An aspartate in a surface loop of this Thermoplasmata endonuclease sits against the starting nanobody's CDR2, which folds around it and runs on along a neighbouring strand. All structures and binding changes here are computed predictions, and none has been measured.

Target: MKGTYILLMFLNLDKSIRIGKLGDMQFRNGWYVYIGSALNSLEGRIKRHLRSEKNHHWHIDFFSDHAKIKNVFFKEGTVKEECNVAHSFLESFDMVPNFGCSDCSCKSHLYVGEKTSFESIIENLQFEEFLQ

Starting nanobody, numbered sequentially rather than by an antibody scheme: QVQLVESGGGLVQPRGSLRLSCAASGFSISIAIMSWYRQAPGKEREMVSTITKTGAVINYSDSVKGRFTISRDNAKNTVYLHMNSLKPEDTAVYYCNADSLYINPWGQGTQVTVSS

Backbone model:
């Protein structure tokens, strides 16, 4: 199954985090949303993000060492929908520039905002919660 | 008219300090990610620092980390770059940039010269 997933994450303390080639970035405590896609297995990709130990391959791997994944959402579809989903968040929320964008035209895949505002847009986009 | 105007550059001795300002007009910086770039003679323009719309995330290039501080004051429509421990390698024209959904203006630049 391929499609788009959303990680709702919480960073409990202000933190300086080395994000691969983006370098050291200073993050304010609070709520973040990461938007990703899977070409083969949404479940496999999501389970990889939920593991406590993994090799650091993507920008999100570095960030998730410090921010806890609180909820996961998914929607079956195409990779093109990932960028459309990211655009919806860009219009409403602060973004972390160039995060997760090495292989696409999106400005960012990581956003900063209020938990309830994130939950509202996730519901409006008809994402389903991934229950584990 | 959308405009960014940098100020505060000048000649300074090594290990000195400067504060650059970038004043915006014709739009509110609250809608934009704000950045400082610099370009030394004969080199490519490079990112110095970036601050997100709310200030929630800040990035510094490795060459300036620990020495420079970016800040924004959305009420004054102004972005600052406080530069400490300046080195001859920091000599460049410093540019302010705003990045939003609709506009991406650049300032004219302000010269910073650190004597060797």
């Amino acid at each position: 199954m391929k499609g788009t997933y959303i990680l709702l994450m919480f960073l409990n303390l202000d933190k300086s985090i080395r994000i691969g080639k983006l370098g050291d970035m200073q993050f304010r405590n609070g709520w973040y949303v990461y938007i990703g896609s899977a070409l083969n297995s949404l479940e496999g990709r999501i389970k990889r993000h939920l593991r406590s130990e993994k090799n650091h391959h993507w920008h999100i791997d570095f960030f998730s060492d410090h921010a806890k994944i609180k909820n996961v959402f998914f929607k079956e579809g195409t990779v093109k929908e990932e960028c459309n989903v990211a655009h919806s968040f860009l219009e409403s929320f602060d973004m972390v520039p160039n995060f997760g964008c090495s292989d696409c035209s999106c400005k960012s895949h990581l956003y900063v905002g209020e938990k309830t505002s994130f939950e509202s847009i996730i519901e409006n986009l008809q994402f389903e919660e991934f229950l584990q | 008219q959308v405009q960014l105007v940098e100020s505060g550059g000048g000649l300074v001795q090594p290990r000195g300090s400067l504060r650059l300002s970038c004043a915006a007009s014709g739009f509110s910086i609250s809608i934009a990610i704000m950045s400082w770039y610099r370009q030394a003679p004969g080199k490519e323009r490079e990112m110095v620092s970036t601050i997100t719309k709310t200030g929630a995330v800040i990035n510094y290039s490795d060459s300036v980390k620990g020495r420079f501080t970016i800040s924004r004051d959305n009420a004054k429509n102004t972005v600052y770059l406080h530069m400490n421990s300046l080195k001859p390698e920091d000599t460049a024209v410093y540019y302010c940039n705003a990045d939003s959904l609709y506009i991406n203006p650049w300032g004219q630049g302000t010269q910073v010269t650190v004597s060797s």

That aspartate is target D94, hydrogen-bonded by binder T52, K53 and T54. Binder A56 and I58 pair backbone to backbone with target R28 and Q26. Farther out, binder D62, K65 and D99 form salt bridges with target R18, D24 and K107, respectively. Edits always refer to the binder.

## A56R/L101F

A56R/L101F is predicted to bind far worse than the starting design. In CDR2, A56 lay against target R28 and V112, while L101 in CDR3 rested on target L90. No reliable pose emerges. An arginine beside R28 could be repelled, but either edit may be responsible.

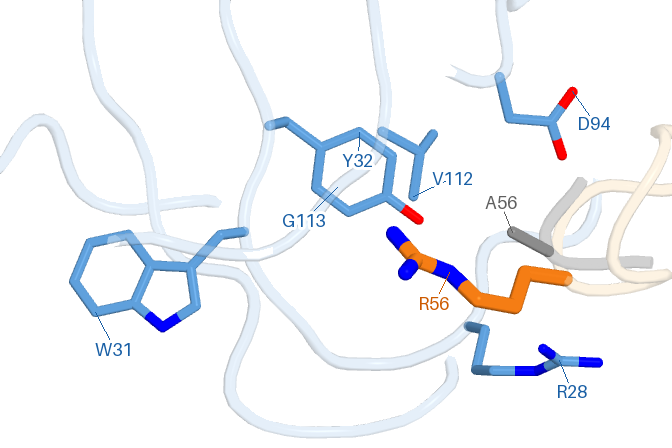
A56R laid onto the earlier pose near target R28 and V112, with the old side chain gray, the new one orange and target residues blue. Here and below, any dashes link polar atoms that lie close in one sampled model; the text goes by what most predictions agree on, which may be fewer bonds.

## A56F

A56F alone also performs far worse in the model. The phenylalanine keeps alanine's contacts with target R28 and V112, but binder T54 loses its backbone hydrogen bond to R28. I read this as a ring too bulky for the turn to stay properly seated.

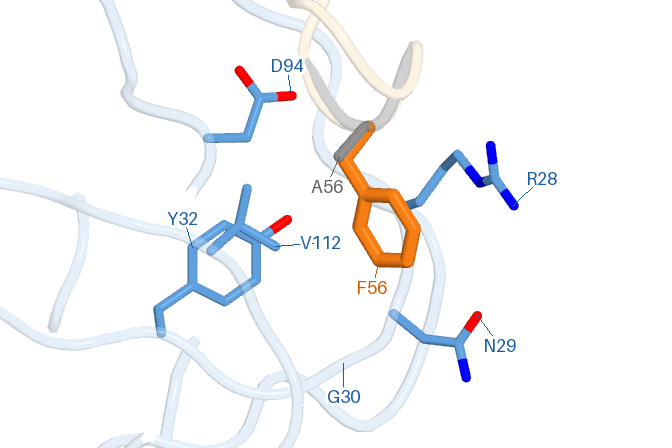
A56F with target R28, Y32 and V112.

## I58S/N59D

With I58S/N59D, the binder likely ranks far below the starting design. I58 paired with the backbone of target Q26, and N59 leaned on M25; the variant has no dependable placement. Serine may support strand pairing less well, and aspartate brings negative charge near target D24.

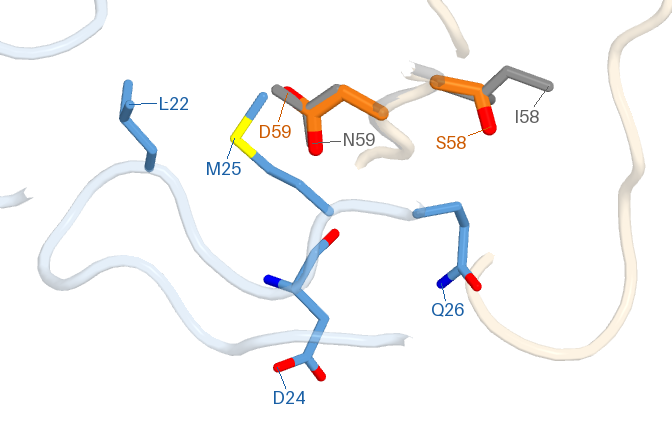
I58S/N59D with target D24, M25 and Q26.

## G55R/A56F

G55R/A56F behaves as a severely compromised binder in the prediction. Both original residues hydrogen-bonded to target R28 through their backbones, and the model cannot settle on a replacement pose. A56F was already costly alone, so we learn little about G55R.

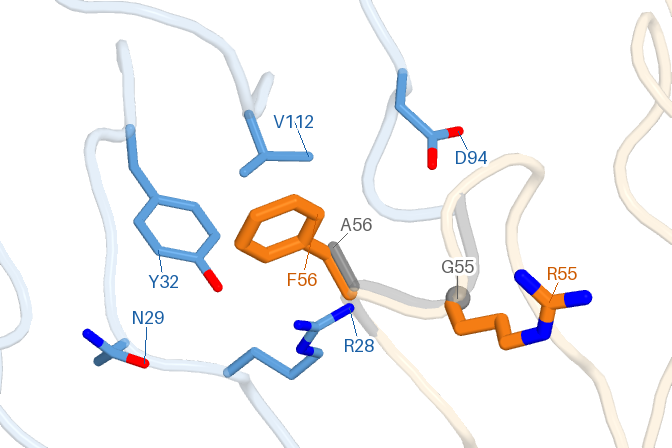
G55R/A56F with target R28, D94 and V112.

## T52N/N59F

For T52N/N59F, predicted binding stays about where it was, and the starting design is retained. N52 keeps the hydrogen bond to target D94, packs against it and adds a bond to the M95 backbone. F59 only grazes target L22 through M25, and binder V57 loses M25. Gains and losses may cancel.

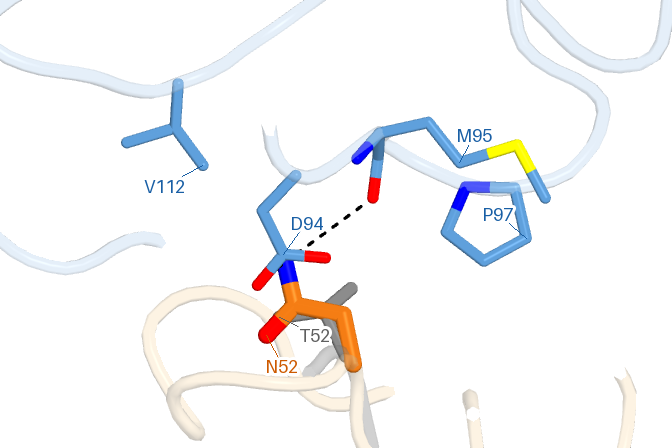
T52N with target D94, M95 and P97.

## I33V/T52S

One would expect I33V/T52S to bind more tightly, and it becomes the best design so far. V33 in CDR1 still rests on target M95 and P97, and S52 still bonds to D94. Binder K53 gains a hydrogen bond to the target L90 backbone, while V57 loses M25. Trimming a carbon from each side chain may let the loops settle closer, though neither edit is tested alone.

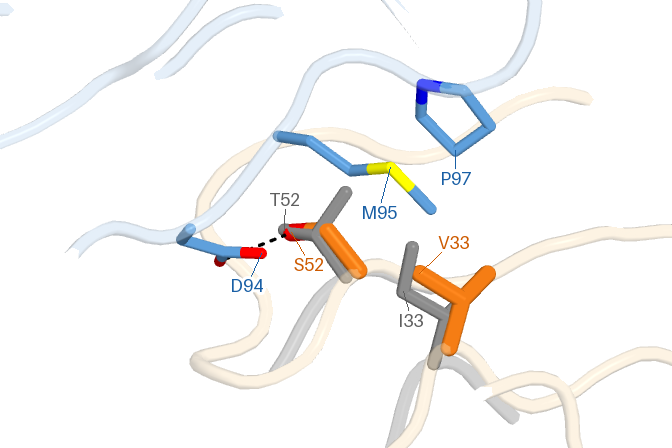
I33V/T52S with target D94, M95 and P97.

## S52K/K53G

S52K/K53G comes out far worse than the best design so far in the calculation. S52 bonded to target D94, and K53 held D94 while reaching the backbones of L90 and F93. No credible pose remains. Lysine is probably too long for position 52 despite its complementary charge, and glycine removes the reach of position 53.

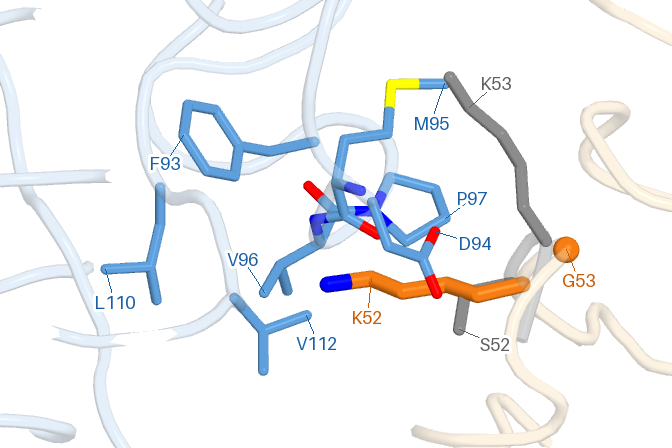
S52K/K53G laid onto the earlier pose near target F93, D94 and M95.

## T50V/A56N

The T50V/A56N form is modelled as a far poorer binder. V50, in CDR2, touches target P97 as threonine did, and N56 keeps the contacts with R28 and V112. The contacts do not explain the drop, although every enlargement of A56 so far has accompanied one.

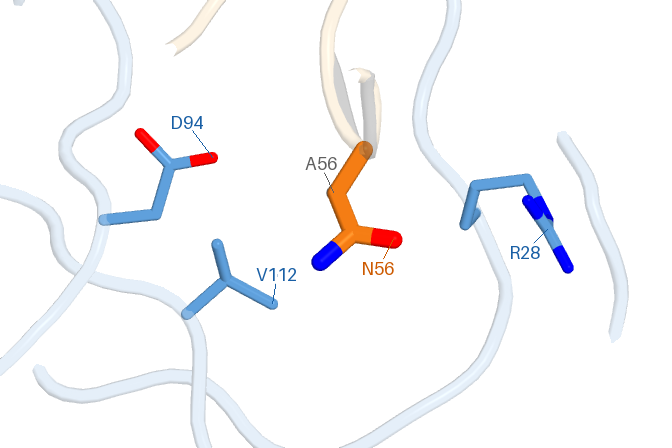
A56N with target R28, D94 and V112.

## N59D

N59D likely ranks far below the best design so far. In that design, N59 hydrogen-bonds to the target L22 backbone and packs against M25; aspartate keeps only the packing. With the shape barely changed, I suspect the charge, which sits poorly beside a methionine and near target D24.

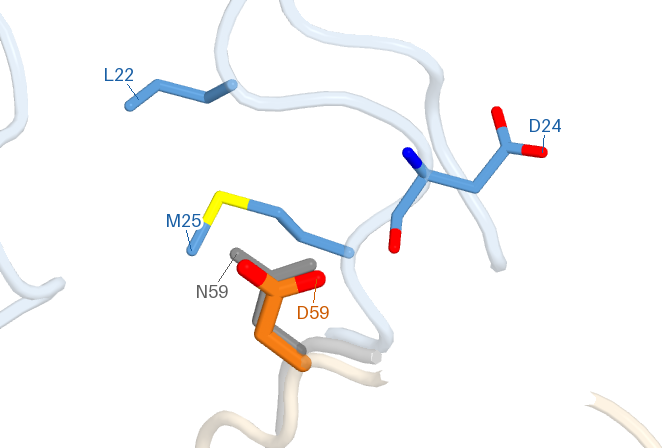
N59D with target L22, D24 and M25.

## V33Y/V57T

V33Y/V57T is predicted to be badly impaired. V33 covered target M95 and P97, and V57 covered F27 and V96, but the variant cannot be placed with confidence. Tyrosine may crowd the first patch, or threonine may bury a hydroxyl in the second.

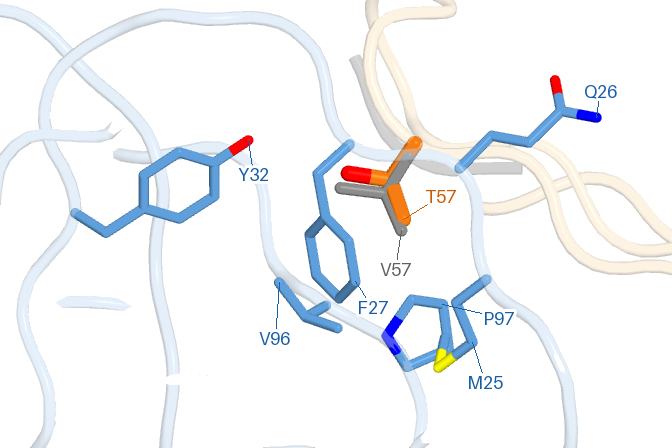
V57T laid onto the earlier pose near target F27 and V96.

## S52D/V57F

With S52D/V57F, computed binding falls sharply. No trustworthy pose replaces the one in which S52 bonded to target D94 and V57 met F27 and V96. Two facing carboxylates would be expected to repel, and the ring may not fit where valine did.

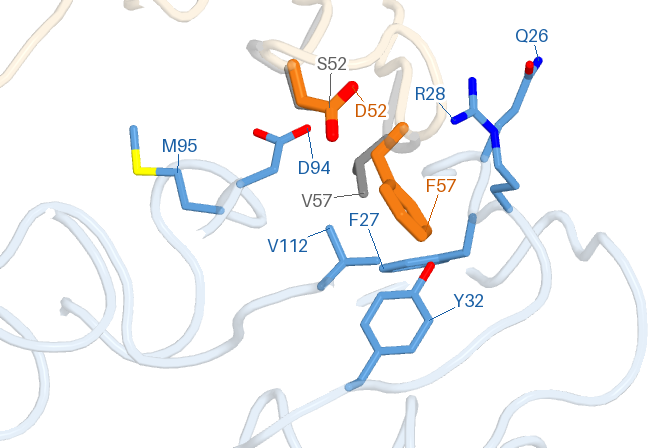
S52D/V57F laid onto the earlier pose near target F27, R28 and D94.

## K53H/N59R

One would expect K53H/N59R to bind much more weakly. H53 bonds to target D94 and touches M95, but gives up lysine's bonds to the L90 and F93 backbones. R59 keeps the L22 bond and shifts its packing from M25 to L22, while binder L101 picks up target H87. The new contacts seemingly do not repay the lost ones.

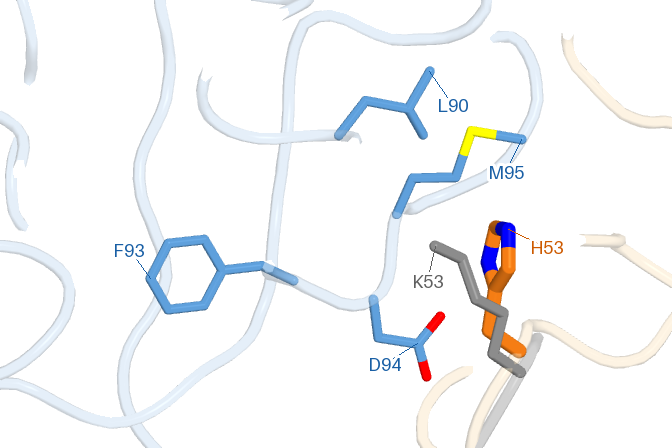
K53H with target L90, F93, D94 and M95.

## S100T/I103G

S100T/I103G improves predicted binding, and both CDR3 edits are carried forward. Position 100 only brushes target K107 before and after, and position 103 has no persistent contact either way. Binder K53 even loses its bond to target F93. The contacts leave the gain unexplained; a change in CDR3 shape is possible.

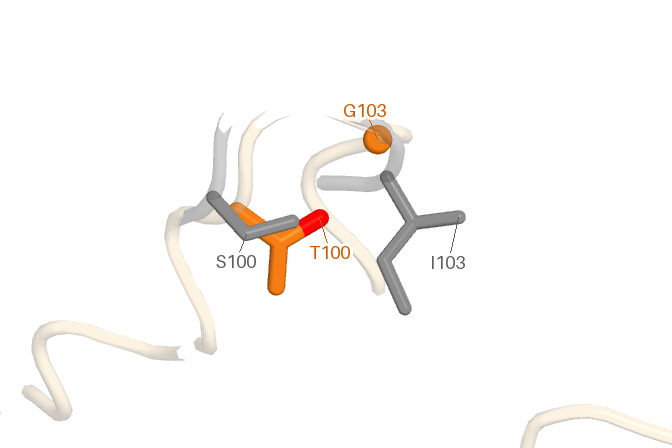
S100T/I103G, with no target residue close enough to be drawn.

## K53Y

K53Y performs far worse than the best design so far in the model. Tyrosine keeps the backbone bond and packing with target D94 and adds M95, but loses the bond to the L90 backbone. This single edit suggests that lysine's flexible, positive tip matters here, consistent with the histidine variant.

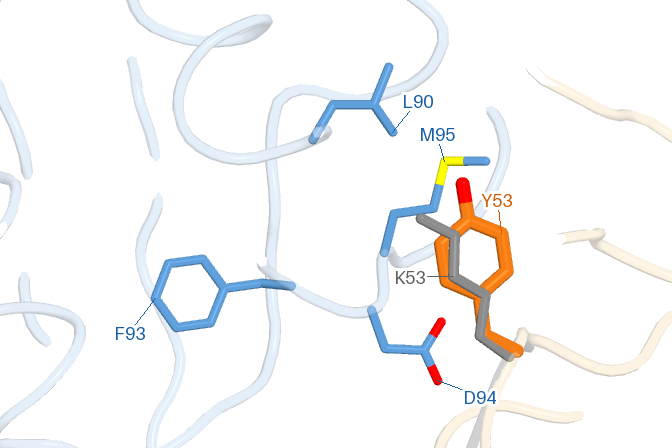
K53Y with target L90, F93, D94 and M95.

## S52P/I58L

With S52P/I58L, the binder likely ranks far lower. S52 bonded to target D94 and I58 paired with Q26; now no convincing pose appears. Proline has no hydrogen-bond donor and constrains the backbone, so I suspect it more than the conservative leucine, without being able to separate them.

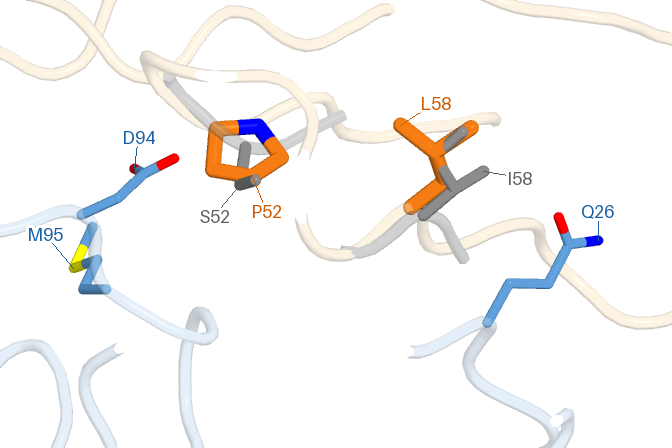
S52P/I58L with target Q26, D94 and M95.

## N59L

N59L behaves as an improved binder in the prediction and is kept. Leucine gives up the hydrogen bond to target L22 and retains the packing on M25, presumably suiting the methionine better. Aspartate lost that same bond and fared badly, which points to its charge as the problem.

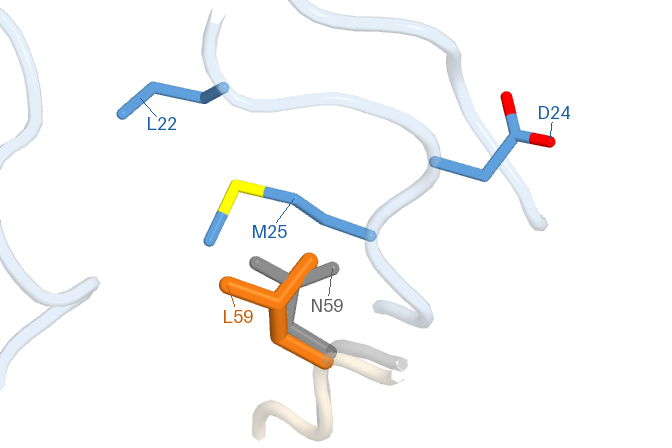
N59L with target L22, D24 and M25.

## What the target wants

The best design overall is I33V/T52S/N59L/S100T/I103G. It is predicted to bind far better than the start, with a confidently modelled interface.

Final sequence: QVQLVESGGGLVQPRGSLRLSCAASGFSISIAVMSWYRQAPGKEREMVSTISKTGAVILYSDSVKGRFTISRDNAKNTVYLHMNSLKPEDTAVYYCNADTLYGNPWGQGTQVTVSS

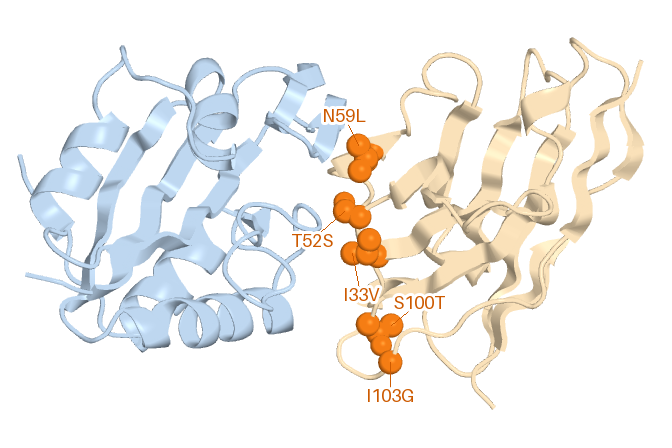
The whole final complex, with the target pale blue, the binder pale orange and side chains that differ from the start as orange spheres.

The predictions favor an interface carried by CDR2. Target D94 is best met by a small, neutral hydrogen-bond donor at binder 52, supported by T54 and by K53, which reaches the L90 and F93 backbones in the final model. A compact G55–A56 turn fits against target R28, and I58 continues the backbone pairing at Q26.

Around this core, the predictions favor modest aliphatic side chains: binder V33 on target M95 and P97, V57 on F27 and V96, L59 on M25, and L101 on L90 and E91. Binder K65, D62 and D99 supply outer salt bridges, though these were never varied. T100 and G103 help as a pair for unclear reasons.

The clearest things to avoid are a ring at 53 or 56 and negative charge at 59. Lysine, aspartate or proline at 52, tyrosine at 33, and threonine or phenylalanine at 57 also look unfavorable, but that evidence comes only from paired edits.